The target is the sulfurtransferase TusB from Gammaproteobacteria.

Target sequence: MTKKTLHLIFSLDGWQKAKPLLDSDDKVLFLQDAVYQLQANLAIETTSLYAREIDVSARNINPADNITIIDDATWVELTTAAHNVISW

Starting minibinder sequence: NPSDYEVSDEELKQIFLEILEAFDEYYAKYNPPPYSEGKVKFDKEFYDMVDDIFEKYKDKEIPPEKMQDILNFIALIQ

Computed backbone of the complex, before any changes:
């Protein structure tokens, strides 16, 4: 079983630091102001990408179709299911 | 019946959700959107909000593994 890391990205700076360290099996959740990164298309195809519904709604951001918009219950489930969780 | 006197898995998830509501409320007070800064550092006021959440479950025991999960969750969003 491959170790899965959930990356919590809280800012644009956090995304820049996390991006070069992603494994293809990792999951990424964009939160707070990091969702502004989702105004542009991300050139990442193999990593599961999520955005927090409340944060994208509050900022009027409509992420591309490859970004899964999730509620807080799903965020909690992702966190408890992950082998490792890193905050950026 | 353990569900009568111990925090269940469903209640643990509810505690996590209430912590996220407290996080958003605390964050909005001190860092209202839009903002460009990184993660929030919690102080006594935030932990008082967390204590209010625990007060809702004062008649139940939180198993040690679930308490650790709660503390780990708070550390992740800090």
């Amino acid at each position: 079983m491959t170790k899965k890391t959930l990356h919590l990205i809280f800012s644009l700076d956090g995304w820049q630091k996390a991006k070069p360290l992603l494994d293809s099996d990792d999951k990424v959740l964009f939160l707070q102001d990091a969702v502004y990164q989702l105004q542009a298309n991300l050139a990442i195809e193999t990593t599961s990408l999520y955005a927090r519904e409340i944060d994208v709604s509050a900022r009027n951001i409509n992420p591309a179709d490859n970004i899964t918009i999730i509620d807080d219950a799903t965020w909690v489930e992702l966190t408890t299911a992950a082998h490792n969780v890193i905050s950026w | 019946n353990p569900s009568d006197y111990e925090v269940s898995d469903e209640e643990l998830k509810q505690i996590f959700l209430e912590i996220l509501e407290a996080f958003d409320e605390y964050y909005a007070k001190y860092n209202p959107p839009p903002y460009s800064e990184g993660k929030v550092k919690f102080d006594k006021e935030f932990y008082d909000m967390v204590d209010d959440i625990f007060e809702k479950y004062k008649d139940k025991e939180i198993p040690p593994e679930k308490m650790q999960d709660i503390l780990n969750f708070i550390a992740l969003i800090q």

All structures and binding outcomes described here are computed by a prediction model rather than measured.

The first design is Y35K+K39Q+I77V. In the starting binder, loop residue Tyr35 grazes the target's Asp33, Lys39 rests on the target's Phe10, and Ile77 in helix 3 lies against the target's Trp75. The combination is predicted to bind more weakly, and the starting sequence remains the incumbent, the best design so far. The model cannot place the variant reliably, so no contacts show which replacement is responsible.

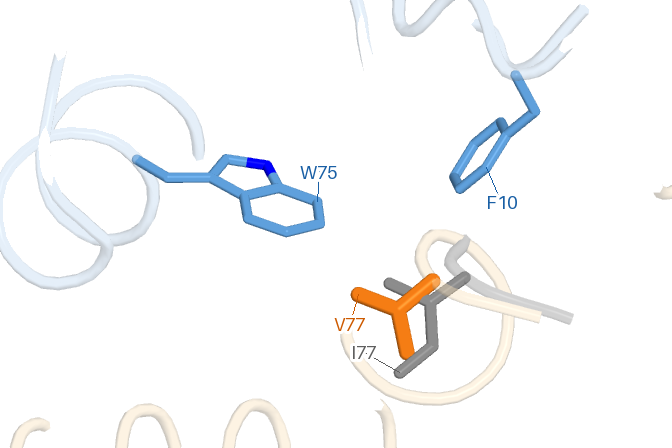
The binder's I77V beside target Phe10 and Trp75, with the old side chain gray, the new one orange and target residues blue. Only one of the repeated predictions is pictured each time, with dashes for its possible hydrogen bonds; a bond that most other predictions lack is treated as absent in the text.

F16H+Y35Q+F73Y alters Tyr35 again, along with Phe16 in helix 1, which meets target Val76, and Phe73 in helix 3, which meets target Thr79. The calculation disfavors it, and no dependable bound arrangement emerges. Making two nonpolar contacts more polar may be costly, though the replacements cannot be judged separately.

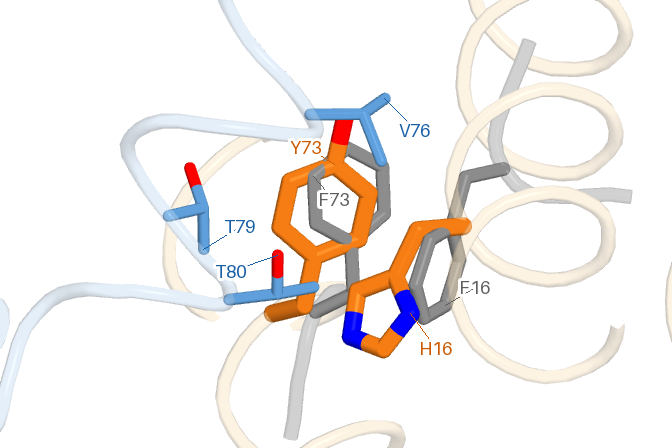
F16H and F73Y, with target Val76, Thr79 and Thr80.

K39N changes only the loop lysine that leans on target Phe10. Predicted affinity is about the same, and the incumbent stays. Asn39 makes no lasting contact, which suggests that the lysine's packing contributes little in this sequence.

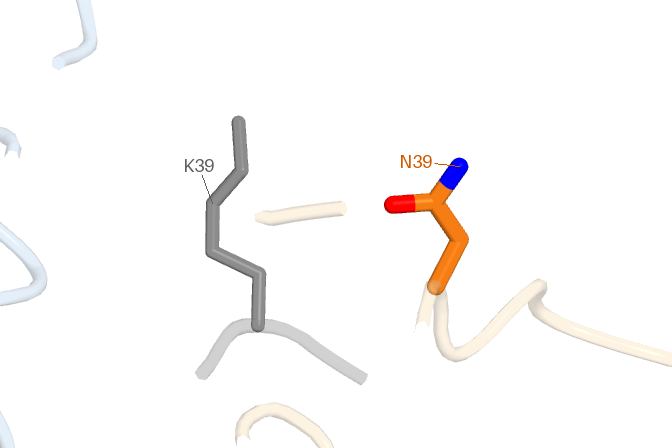
K39N, with the old binder overlaid on the new pose and no target residue near enough to draw.

I77L swaps the isoleucine against target Trp75 for its isomer. This design is predicted to bind far more tightly and becomes the incumbent. Leu77 reaches both Trp75 and Phe10 of the target, and the binder's Phe23 also gains contact with Phe10. The two side chains are equally large and similarly nonpolar, so shape is the likely reason: leucine branches one carbon farther from the backbone, which may fit these rings better and generally suits a helix.

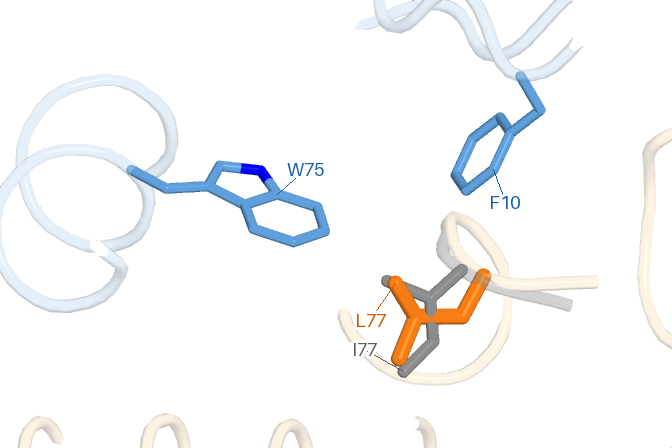
I77L, with target Phe10 and Trp75.

D69F puts an aromatic ring in place of a helix 3 aspartate that has no consistent partner on the target. Predicted affinity decreases, and the replacement is dropped. Phe69 finds no partner either, so the contacts do not explain the loss.

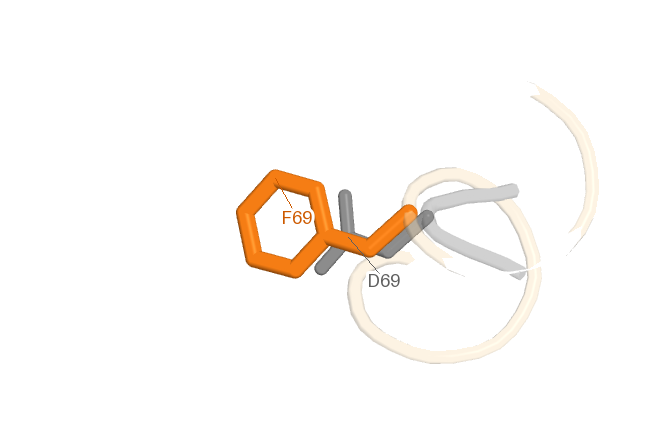
D69F, with no target residue near enough to draw.

F23E+D24S changes two neighbors in helix 1. Phe23 lies against target Phe10 and Gln32, while Asp24 forms a salt bridge with target Arg52 but sits close to the like charge of target Asp72. The pair is favored by the calculation and is carried forward. Glu23 takes over the salt bridge, and Ser24 hydrogen bonds to the same arginine. Elsewhere, binder Lys13 gains packing with target Val76 and Thr80, Lys39 hydrogen bonds to target Ser87, and Leu17 leaves target Val76. Moving the acid plausibly preserves the attraction while easing the repulsion, but neither replacement is tested alone.

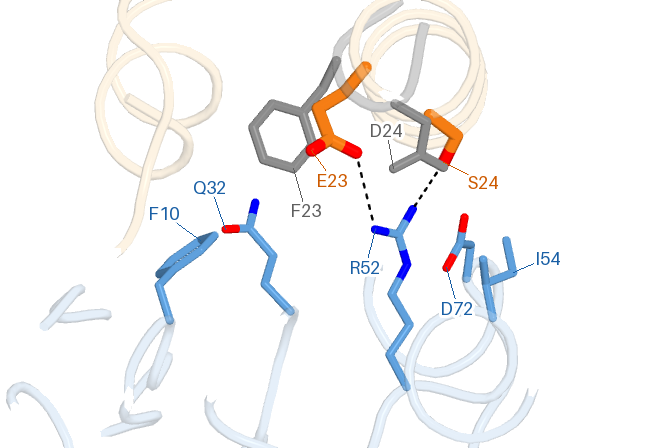
F23E and D24S, with target Phe10, Gln32, Arg52, Ile54 and Asp72.

In Y27I+D69F, the outgoing Tyr27 of helix 1 only brushes target Arg59, and Asp69 still has no partner. The pair is predicted to be tolerated, without a gain, and is not kept. Ile27 skims target Gln32 and Phe69 remains unengaged, consistent with one marginal contact being traded for another.

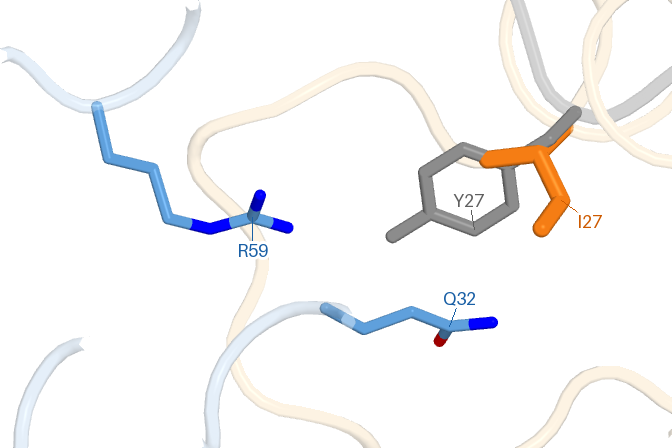
Y27I, with target Gln32 and Arg59.

L20K+L76F+L77V replaces three binder leucines. Leu20 sits against target Asp72 and Trp75, and Leu77 shares that tryptophan. Leu76 nestles against target Leu8, Val85 and Ile86, with a backbone hydrogen bond to target Ser87. By the model, this design is less likely to bind, and the incumbent holds. The binder docks differently, with none of the new residues in stable contact. The leucines probably help seat it as a group, though their individual shares are unresolved.

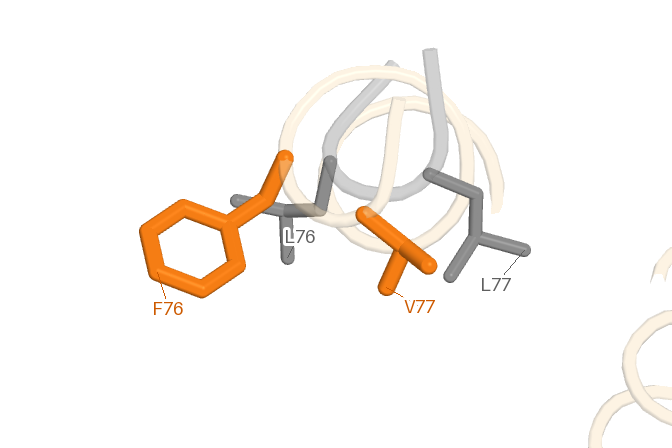
L76F and L77V, with the old binder overlaid on the new pose and no target residue near enough to draw.

F16M exchanges the ring lying on target Val76 and Thr80 for a flexible nonpolar chain. Predicted affinity is essentially unchanged, so the incumbent keeps Phe16. Met16 retains both contacts and adds target Thr79, while binder Lys39 loses its hydrogen bond to target Ser87. This patch appears to accept a nonpolar side chain with or without a ring.

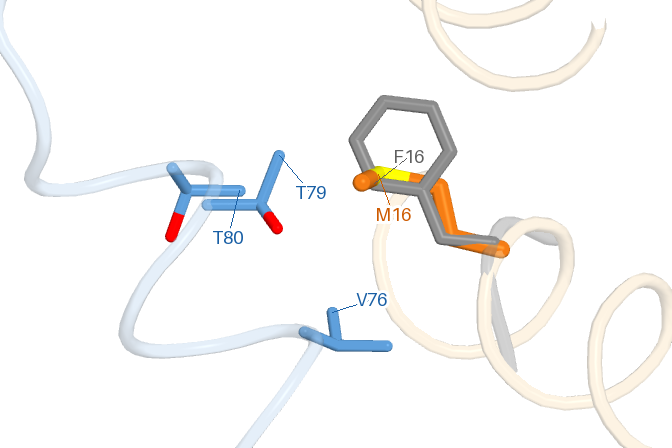
F16M, with target Val76, Thr79 and Thr80.

S36G+E37P falls in the binder's loop, where Ser36 makes a backbone hydrogen bond to target Asp33 and Glu37 has no regular contact. The calculation rates it level with the incumbent, which is retained. Gly36 preserves the bond, presumably because it needs no side chain to do so. Pro37 stays unengaged, and a new backbone hydrogen bond between binder Pro34 and target Tyr36 brings no evident net benefit.

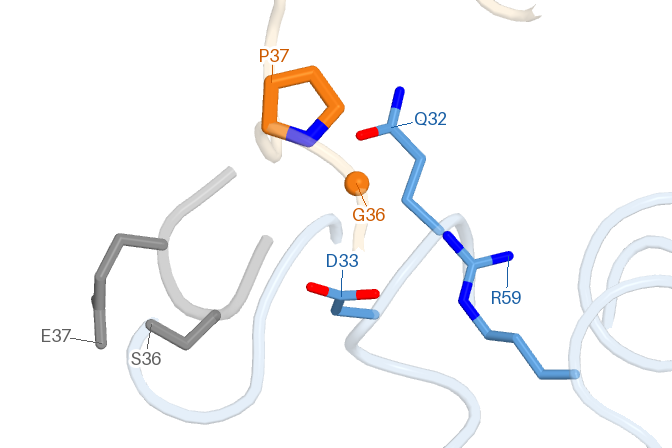
S36G and E37P near target Gln32, Asp33 and Arg59, with the old binder overlaid on the new pose.

L17W+S24W puts two tryptophans on helix 1, where Leu17 touches target Asp72 and Ser24 hydrogen bonds to target Arg52. The design is predicted to bind far more weakly and is set aside. The model finds no trustworthy placement for it. One or both rings may be too bulky for this face of the helix.

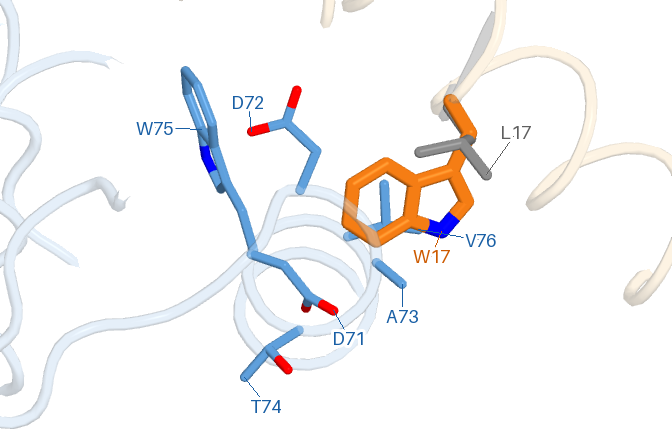
L17W, with the variant overlaid on the earlier design's pose beside target residues Asp71 through Val76.

F16M+Y27V+D69F revisits Phe16 on target Val76 and Thr80, Tyr27 at the fringe of target Arg59, and the unpartnered Asp69. The combination is predicted to be advantageous and becomes the incumbent. Met16 spans target Val76, Thr79 and Thr80, and Phe69 now settles on the same two threonines. Val27 grazes target Gln32, to which binder Asn31 gains a hydrogen bond, while Ser24 loses its bond to target Arg52.

As single replacements, F16M is neutral and D69F, in an earlier incumbent, is disfavored, so context seems to matter. Perhaps methionine leaves room for Phe69 to reach the target, although a contribution from Val27 cannot be excluded.

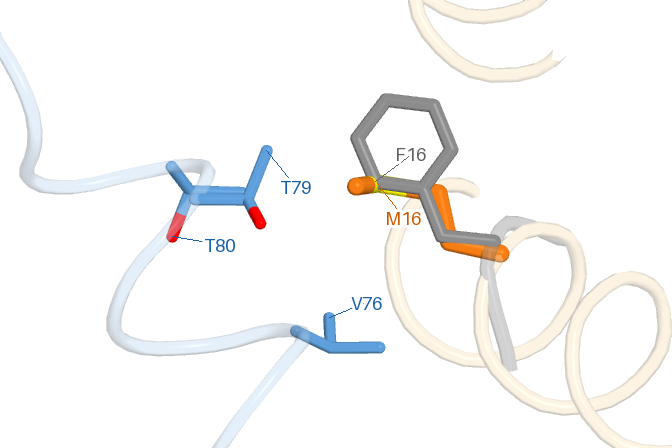
The F16M replacement of this design, with target Val76, Thr79 and Thr80.

L77F enlarges the binder residue that rests on target Trp75. Predicted affinity decreases, and leucine stays. Phe77 touches both target Phe10 and Trp75, and Ser24 regains target Arg52. However, Asn31 loses its hydrogen bond to target Gln32, Ser36 its backbone bond to target Asp33, and Leu76 its packing with target Ile86. Reaching Phe10 is evidently not enough, and the larger ring may nudge the rest of the binder out of position.

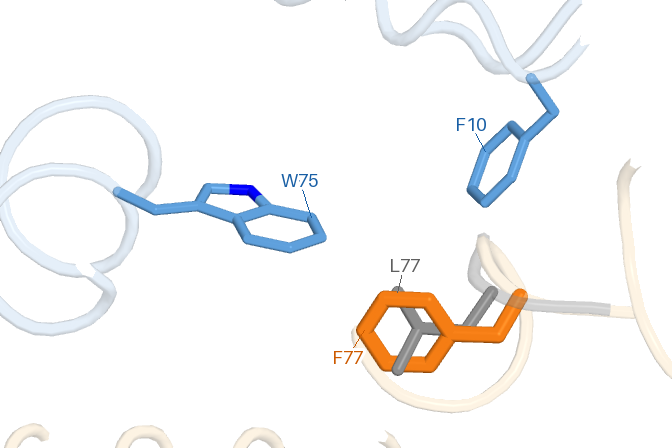
L77F, with target Phe10 and Trp75.

K13Q+Y35K+K39E changes the charge at three binder positions. Lys13 lies along target Val76, Glu77 and Thr80, forming a salt bridge with the glutamate. Tyr35 brushes target Asp33, and Lys39 contacts target Phe10 and Ser87. The calculation strongly disfavors the design, leaving the incumbent in place.

Gln13 keeps target Val76 and hydrogen bonds to target Thr80, but the salt bridge is gone. Lys35 picks up target Phe10 and a backbone bond to target Gln32, whereas Glu39 disengages. Links from binder Leu20, Asn31 and Pro33 to target Arg52, Gln32 and Arg59, respectively, also disappear. Lost charge pairing and a shifted loop could both contribute.

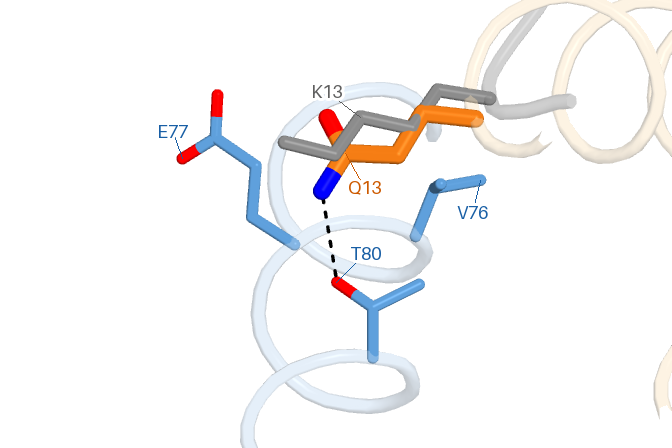
K13Q, with target Val76, Glu77 and Thr80.

L20K+P33D+K39S replaces Leu20, which covers target Asp72 and Trp75 and makes a backbone hydrogen bond to target Arg52. It also removes Pro33 from target Arg59, and Lys39 from target Phe10 and Ser87. By the model, the design is much less likely to bind, and it is discarded. With no reliable complex to inspect, the cause is uncertain, but a charge at the closely packed position 20 is one candidate.

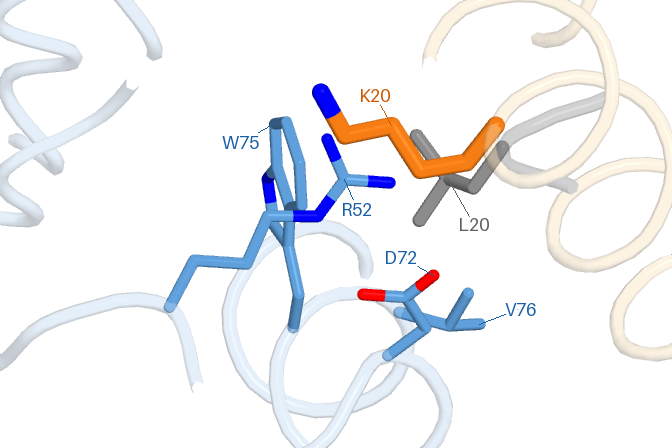
L20K, with the variant overlaid on the earlier design's pose beside target Arg52, Asp72, Trp75 and Val76.

K39S+F69K shortens the same loop lysine and puts a charged chain where Phe69 covers target Thr79 and Thr80. The pair is predicted to be damaging and is not adopted. Neither new residue holds a contact. Binder Glu23 gains a hydrogen bond to target Gln32 as Asn31 loses its own, and Leu76 loses packing with target Ser87. The tolerance of K39N points toward Phe69 as the greater loss, but only tentatively, since that test predates the lysine's bond to Ser87.

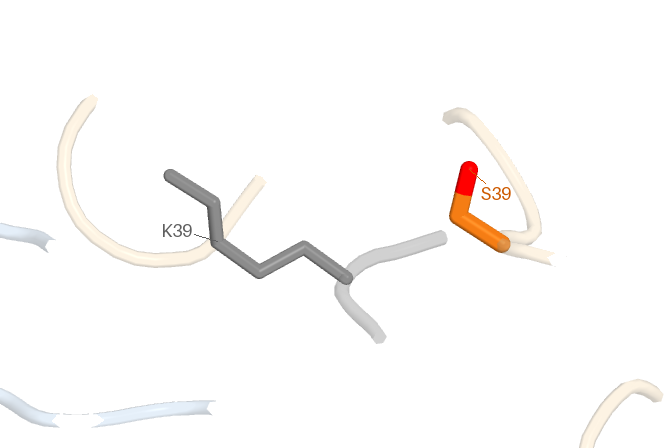
K39S, with the old binder overlaid on the new pose and no target residue near enough to draw.

K13I alters only the lysine that pairs with target Glu77 and lies across target Val76 and Thr80. The design is predicted to bind more weakly, so lysine is retained. Ile13 touches only target Val76, and Met16 slips off target Thr80. New contacts from Leu17 to target Ala73 and Val76 do not compensate. Lysine probably suits this site because its long hydrocarbon stem packs while its charged tip reaches the glutamate.

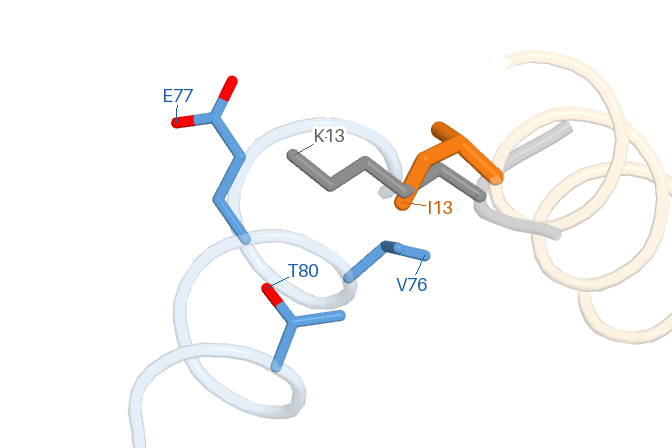
K13I, with target Val76, Glu77 and Thr80.

L20V trims the leucine that sits on target Asp72 and Trp75 and has a backbone hydrogen bond to target Arg52. The calculation disfavors it, and the incumbent stands. Val20 keeps both packing partners but loses that bond, and Asn31 releases target Gln32. Added contacts from binder Glu23, Ser24 and Phe73 do not make up the difference. A shorter chain that branches next to the backbone likely fills this site less well.

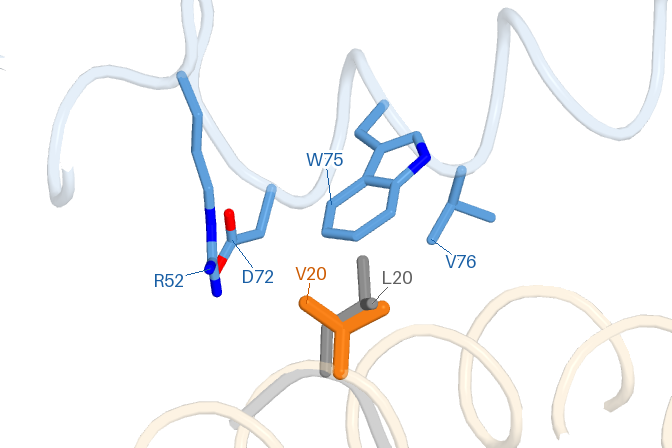
L20V, with target Arg52, Asp72, Trp75 and Val76.

L20V+E23D+L77F combines that trimming with replacements of Glu23, the salt bridge partner of target Arg52, and Leu77, which meets target Trp75. Predicted affinity decreases sharply, and nothing is carried forward. Val20 and Phe77 still touch the tryptophan, but Asp23 merely skims target Gln32, with no salt bridge. Hydrogen bonds from the binder's loop to target Gln32 and Asp33 are also lost. Aspartate may be too short to reach the arginine, compounding two replacements that are each disfavored alone.

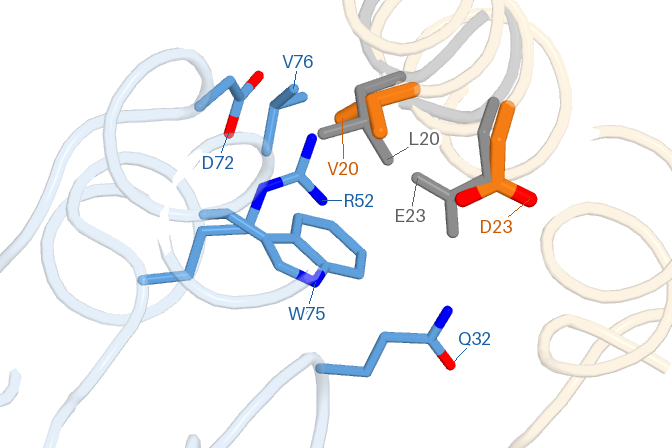
L20V and E23D, with target Gln32, Arg52, Asp72, Trp75 and Val76.

The best design overall is the standing incumbent, which differs from the start by F16M+F23E+D24S+Y27V+D69F+I77L. It is predicted to bind far more tightly than the starting binder, and its interface is modelled with confidence.

Its sequence: NPSDYEVSDEELKQIMLEILEAESEYVAKYNPPPYSEGKVKFDKEFYDMVDDIFEKYKDKEIPPEKMQFILNFIALLQ

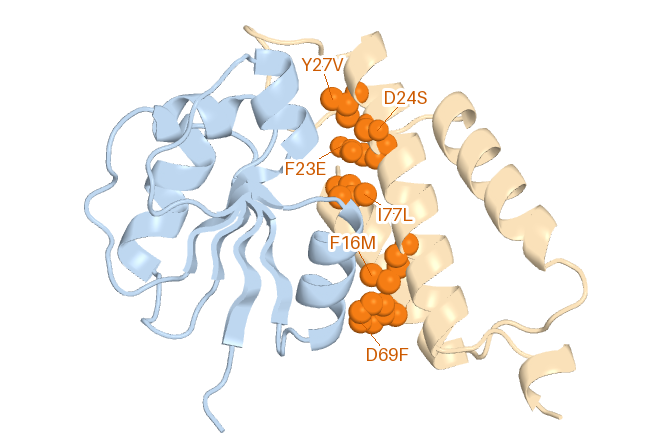
The whole final complex, with the target pale blue, the binder pale orange and side chains that differ from the start as orange spheres.

Against TusB, the predictions favor closely fitted nonpolar side chains around target Trp75. Leucine is preferred at binder positions 20 and 77, over valine at the first and over isoleucine or phenylalanine at the second. Binder Leu76 adds packing and a backbone hydrogen bond along the target strand from Val85 to Ser87. The target's helical patch of Val76, Thr79 and Thr80 is best covered by binder Met16, Phe69 and Phe73, with Phe69 engaging only in the company of Met16 and Val27.

Around this core, the predictions favor long, complementary charges: lysine at binder position 13 for target Glu77, and glutamate at 23 for target Arg52, together with a small neutral serine at 24 in place of an acid near target Asp72. The binder's loop supplies hydrogen bonds to target Gln32, Asp33 and Ser87, and tolerates some change at positions 36, 37 and 39 in earlier incumbents.

The calculations argue against giving up Lys13 or resizing the leucines beside target Trp75. On the less direct evidence of combined replacements, they also discourage lysine at binder position 20 or 69, a shorter acid at 23, more polar rings at 16 and 73, and paired tryptophans at 17 and 24.